The target was subunit F of a bacterial V-type ATP synthase. Its site combined hydrophobic strands with neighbouring helices and loops.

Target sequence: MAVITDAETATGFRLAGVEVHEASDPQAALPHLRALVAADYGLVAVNESLLKGTEDEVSRLMRDRDLPIIIPFPAPQEHLESGEDYIARLVKEHIGFYVKLR

Starting binder, an 83-residue helical minibinder: SNSTMELIELMIQLFKVFVKAYKKMKKKGKSKKDRKEFKKEAKGHFKILFPFIVFGDEISEEAIEELKELVRELIKEWKEILN

Co-folded model of the target and the binder:
């Protein structure tokens, strides 16, 4: 598993022992994504801001492939909310999803 | 904290179990449609869960424990695919 994200969140993933590739914009993220897909990764998480405008390129890259699962995740640096408010919102969304599955 | 580290470890385990279960479904000859649906469901969970690897220190202990229980249940459920 590997992560493509901005420098601000990269440190947290590295401290958790996760392989991280930094990118500042979607065009800088594409080469990292191509390399990880070619290296037969099972799961690649990407800060969703780094996928803006590259959806067609990613679809072409994933043509005829089952893996990796590419996970866009939100991050607070694109929101004006505090990190605490952002996390509280994610917890609320997750609990709501969990209740629906039961 | 210790609870936050336990959550991160469980999430990493969940990601590894997903990859193994997906590969097992393919080896068992599960249809492409069934595997795509499993991937879609897993992606929904991961999209919500993944940020907590980085931001887990910013949530309450109660929320951490609820997330740990969810992840444990998913691990158990998906491990049955490996049997």
């Amino acid at each position: 598993m590997a992560v493509i994200t901005d420098a601000e969140t990269a440190t947290g993933f590295r401290l958790a022992g996760v392989e991280v590739h930094e990118a500042s914009d979607p065009q800088a993220a594409l080469p990292h994504l191509r390399a990880l897909v070619a290296a037969d990764y099972g799961l690649v998480a990407v800060n969703e801001s780094l996928l803006k405008g590259t959806e067609d390129e990613v679809s072409r890259l994933m043509r005829d492939r089952d893996l990796p699962i590419i996970i866009p995740f939100p991050a607070p640096q694109e929101h004006l909310e505090s990190g605490e408010d952002y996390i509280a919102r994610l917890v609320k969304e997750h609990i709501g999803f969990y209740v629906k599955l039961r | 904290s210790n609870s936050t580290m336990e959550l991160i470890e469980l999430m990493i385990q969940l990601f590894k179990v997903f990859v193994k279960a997906y590969k097992k479904m393919k080896k068992k000859g599960k249809s492409k449609k069934d595997r795509k649906e499993f991937k879609k469901e897993a992606k929904g969970h991961f999209k919500i869960l993944f940020p907590f690897i980085v931001f887990g220190d910013e949530i309450s202990e109660e929320a951490i424990e609820e997330l740990k229980e969810l992840v444990r249940e998913l691990i158990k459920e998906w491990k049955e695919i490996l049997n």

Initially, binder helix 1 lay against target L43, L67 and I69, while helix 2 reached across target F13, I71, F73 and I87. All structures and outcomes here were computed, and none was measured in an experiment. Each candidate was built on the baseline, the best design so far, and its mutations were carried forward only if it improved on that design. Mutations always refer to the binder.

## Candidate 1

Carrying Y22->L/K23->R/E58->D, the binder was predicted to interact more weakly than the baseline. In helix 1, L22 still met target D66 and L67, and R23 gained a salt bridge to target D40, but K26 lost its bridge to target D66. The shorter D58 only grazed target G83.

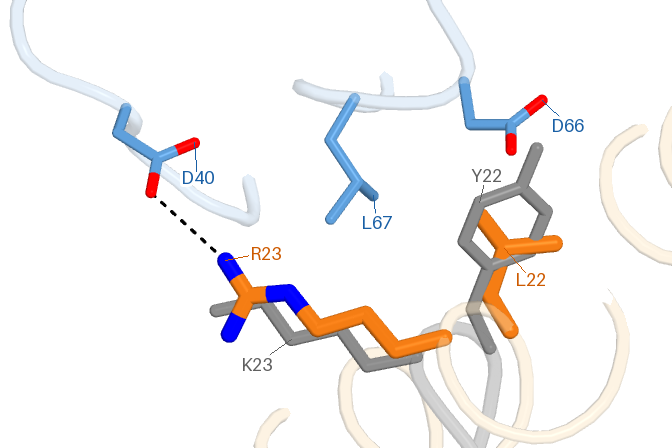
Y22->L/K23->R near target D40, D66 and L67, with old side chains gray, new ones orange and target residues blue. These views use one predicted model apiece and draw its polar contacts as dashes; some don't hold up in repeat predictions, and the text doesn't count them.

## Candidate 2

The predicted binding outcome for I48->F/I53->V/L70->F was a loss. Binder I48 and L70 had both rested on target H94, and neither phenylalanine found a lasting contact, perhaps because the rings fitted poorly. V53 kept its contact with target F13.

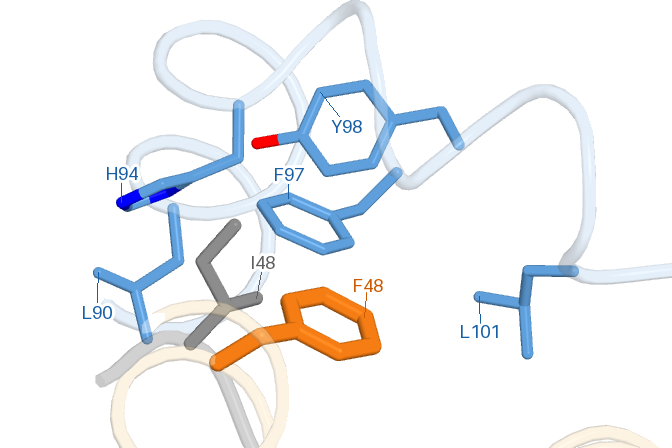
I48->F near target L90, H94 and F97.

## Candidate 3

Following F15->M/G44->F/P51->A, the modelled complex was more stable, and this became the baseline. In a shifted pose, F44 reached target V91, H94 and Y98, which glycine had not engaged. Position 51 moved from target L90 to P74, Y86 and I87, while M15 retained target M1 and L43. Both added hydrophobic surface and removal of a proline from helix 2 may have helped.

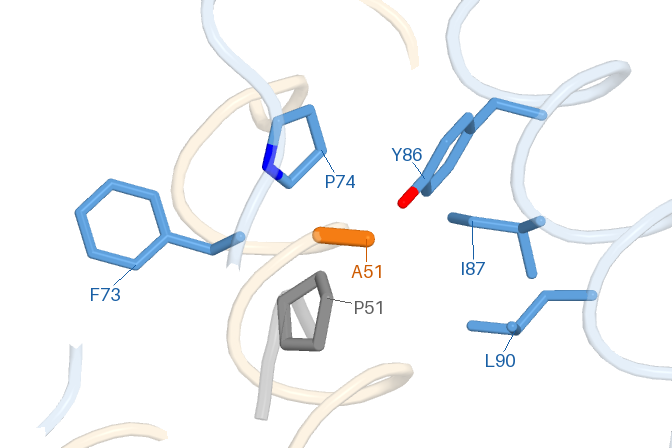
P51->A near target P74, Y86, I87 and L90.

## Candidate 4

The F44->R/A51->K/I59->Y variant was predicted to bind far worse. The pose moved, R44 left the target helix, and K51 kept only target P74, although Y59 settled against target I87. Charged side chains probably suited these largely hydrophobic patches poorly.

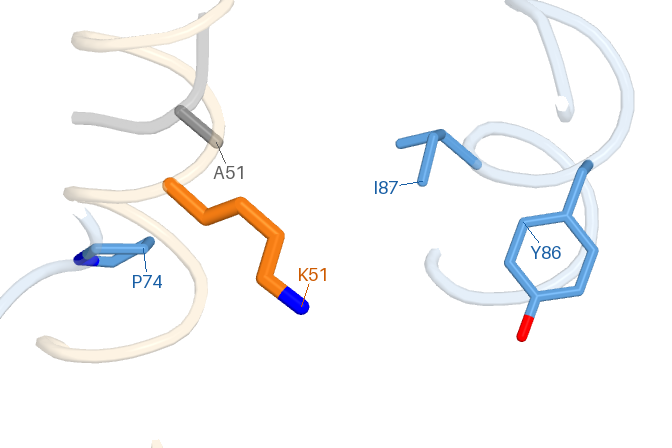
A51->K near target P74, Y86 and I87.

## Candidate 5

Carrying K47->R/I53->V, the binder formed a stronger predicted interaction, and both mutations were kept. R47 retained target P72 and L90, adding contact with target I71 and a hydrogen bond to target Y86. V53 still touched target F13. Arginine's longer reach was a plausible cause, though it was not tested alone.

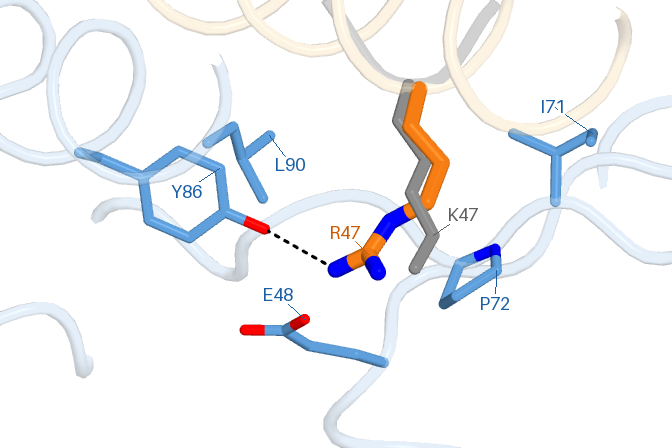
K47->R near target I71, P72, Y86 and L90.

## Candidate 6

The computed binding outcome for E41->G/F44->T was a wash, so the baseline stood. G41 lost the hydrogen bond to target Y98, and T44 held target H94 but not V91. New packing elsewhere, including binder F50 against target I71, may have compensated.

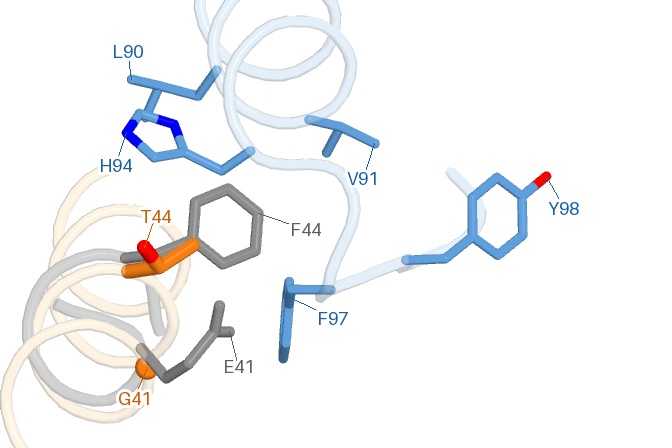
E41->G/F44->T near target V91, H94 and Y98.

## Candidate 7

Following A51->P/F55->Y/E58->D, the modelled complex was far less stable. The binder shifted, P51 lost target I87, and D58 lacked glutamate's hydrogen bond to the target G83 backbone. Y55 did bond to the target Q77 backbone, but helix strain from proline and the shorter acid may have outweighed that.

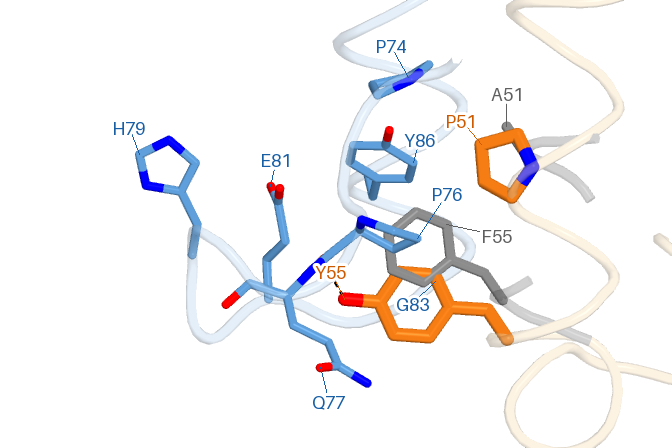
A51->P/F55->Y near target P76, Q77, G83 and Y86.

## Candidate 8

The F18->Y/F52->L variant was expected to bind far worse. Y18 lost contact with target L67 and I69, and L52 with target I87. A hydroxyl may have been unwelcome on the first patch, and leucine too short for the second.

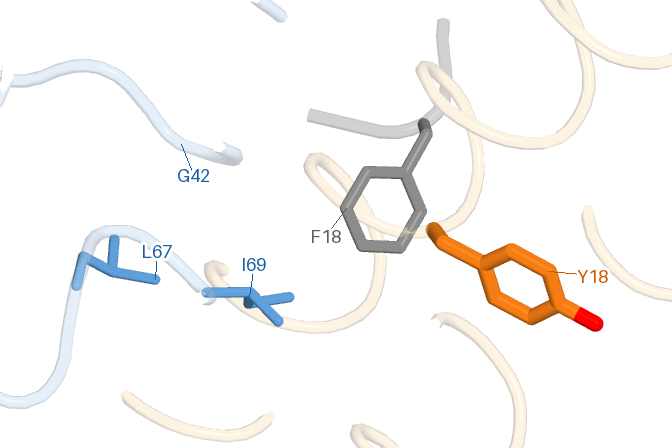
F18->Y near target G42, L67 and I69.

## Candidate 9

Carrying F50->W/V54->A, the binder had a weaker predicted interaction. In an altered pose, W50 bonded to the target P74 backbone but lost target M1, L43 and A45, suggesting that it was too bulky for phenylalanine's place. A54 no longer reached target F73 or P76.

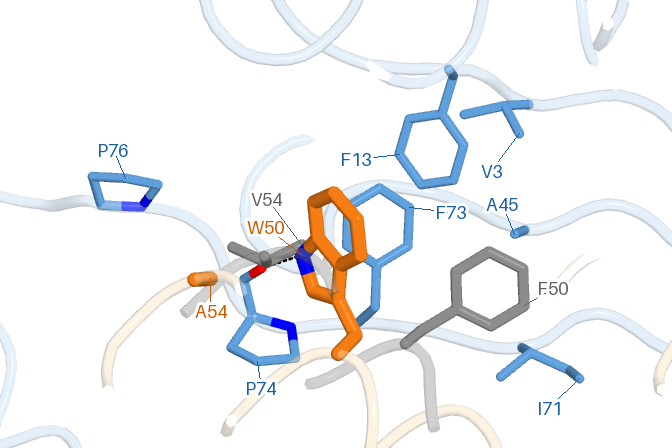
F50->W/V54->A near target F13, A45, F73, P74 and P76.

## Candidate 10

The predicted binding outcome for I8->M/F52->Y/V54->T was a gain, giving a new baseline. T54 lay along target P74, A75 and P76 and hydrogen-bonded to that loop's backbone at P74. Threonine adds a hydroxyl to a valine-like shape, which plausibly helped. Meanwhile, position 8 moved from target A16 to F13, and Y52 retained target I87.

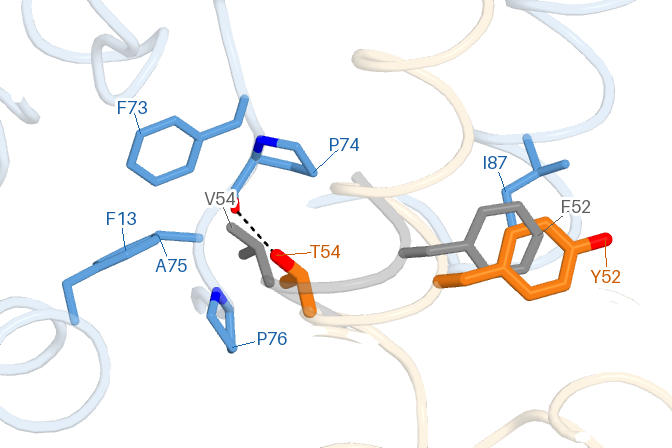
F52->Y/V54->T near target P74, A75, P76 and I87.

## Candidate 11

Following I12->F/R47->N/F55->N, the computed complex was far less stable. F12 gained contacts in a changed pose, but N47 lost target L90 and merely brushed P72. N55 exchanged target P74, G83 and Y86 for P76, Q77 and L80. The small polar side chains probably could not replace the lost packing.

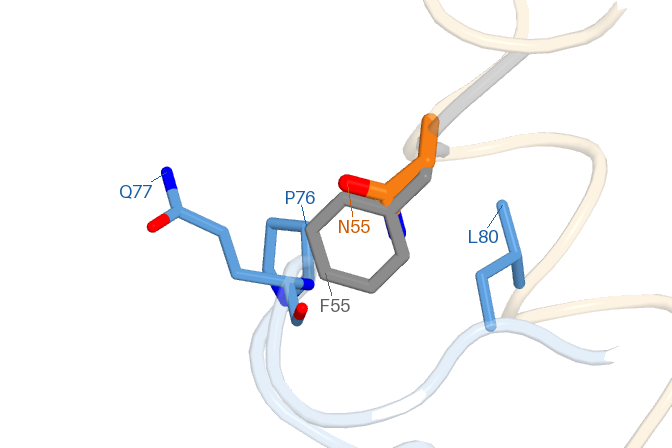
F55->N near target P76, Q77 and L80, with the old binder overlaid on the new pose.

## Candidate 12

The M8->N/F18->L/R47->V variant was predicted to bind far worse. N8 lost target F13, L18 lost target I69, and V47 kept only target L90. The binder also moved, and its R35 and K39 lost their bonds to target D66. Shortening several side chains together may have loosened both helices' hold.

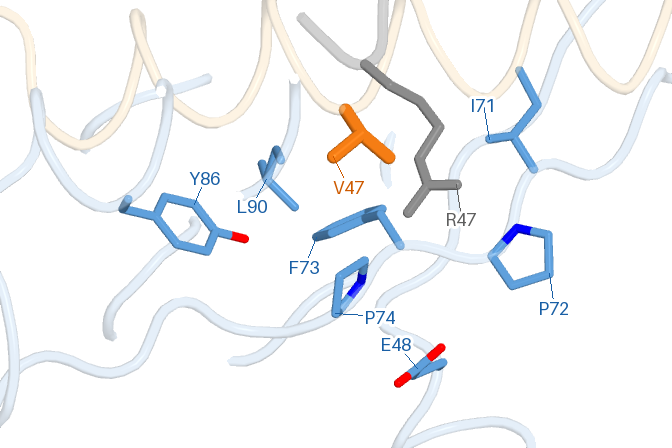
R47->V near target E48, P72 and L90.

## Candidate 13

Carrying F44->Y/A51->K, the binder formed a far weaker modelled interaction. The pose changed, taking Y44 from target V91 and H94 to E81, Y86 and R89, and K51 from target Y86 and I87 to L80. As in candidate 4, lysine may not have fitted alanine's space, but position 44 changed both times.

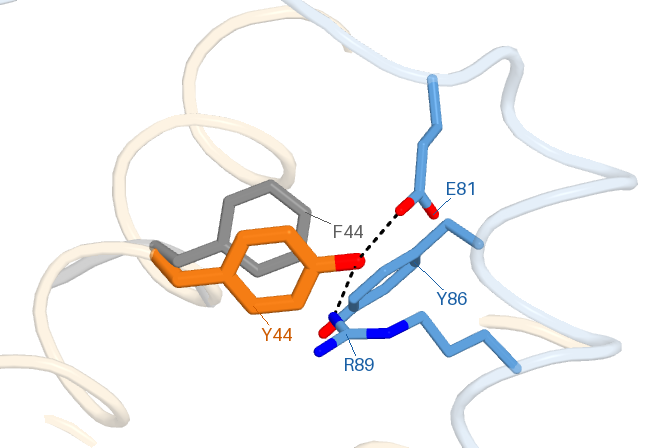
F44->Y near target E81, Y86 and R89, with the old binder overlaid on the new pose.

## Candidate 14

The computed binding outcome for H45->K/I59->F was a gain, and both mutations joined the baseline. In the binder's loop, I59 had only skimmed target I87, whereas F59 lay against target G83 and I87. Neither residue at position 45 made a lasting contact, so the larger ring was the likelier, though unproven, contributor.

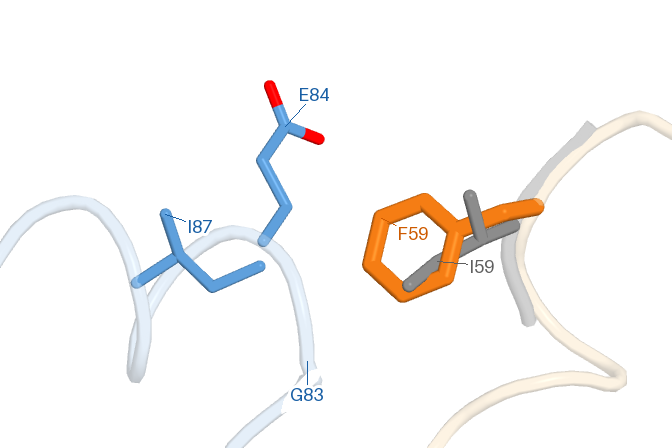
I59->F near target G83, E84 and I87.

## Candidate 15

Following F18->L/T54->V, the predicted complex was less stable. L18 still touched target I69, but V54 lost target A75 and the hydrogen bond to the target P74 backbone. This supported a role for threonine's hydroxyl without separating it from the smaller side chain at position 18.

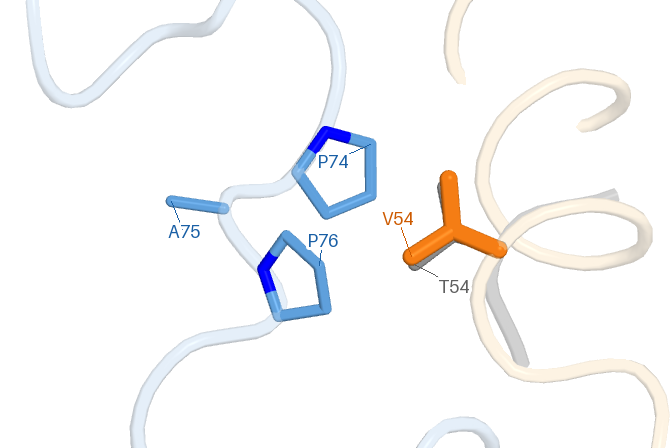
T54->V near target P74, A75 and P76.

## Candidate 16

The I12->M/R47->K variant was expected to bind worse. M12 added contact with target M1. K47 retained target P72 and L90 but lacked the salt bridge that arginine made to target E48 in this baseline, again suggesting that arginine reached polar partners more readily.

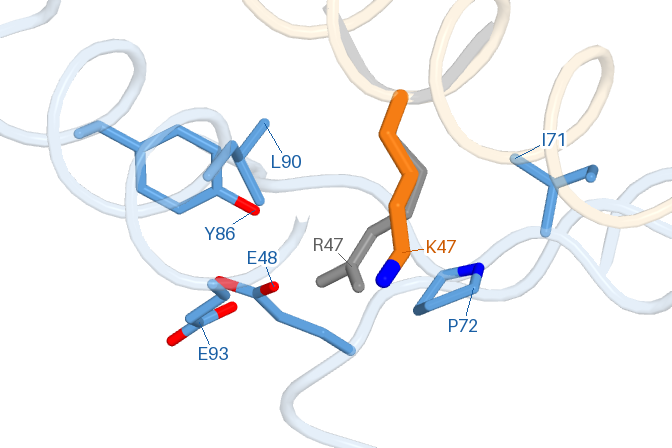
R47->K near target E48, P72 and L90.

## What the predictions favored

Candidate 14 was the best overall, with far better predicted binding than the start and a confidently modelled interface. It carried I8->M/F15->M/G44->F/H45->K/K47->R/P51->A/F52->Y/I53->V/V54->T/I59->F.

Final sequence: SNSTMELMELMIQLMKVFVKAYKKMKKKGKSKKDRKEFKKEAKFKFRILFAYVTFGDEFSEEAIEELKELVRELIKEWKEILN

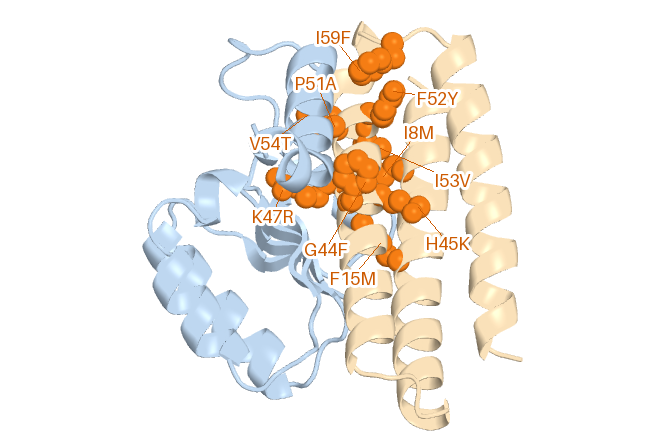
The final complex, with the target pale blue, the binder pale orange and side chains that differ from the start as orange spheres.

Because mutations came in groups, preferences at single positions remained inferences. The predictions favored a hydrophobic centre, with binder F18 on target I69, F46 on target L43 and I71, and F50 among target F13, A45, I71 and F73. Around target I87 they favored a small residue at binder position 51 and aromatics at 52 and 59, with F55 beside target Y86. Binder F44 covered target L90, V91 and H94, although threonine was tolerated in one combination.

The favored polar groups were those able to reach a partner: R47 to target E48, T54 to the target P74 backbone, and E58 to the target G83 backbone. Binder K26 and R35 paired with target D66.

The predictions argued against lysine or proline at binder position 51, arginine or tyrosine at 44, tryptophan at 50, replacing F18, and shortening R47 or E58.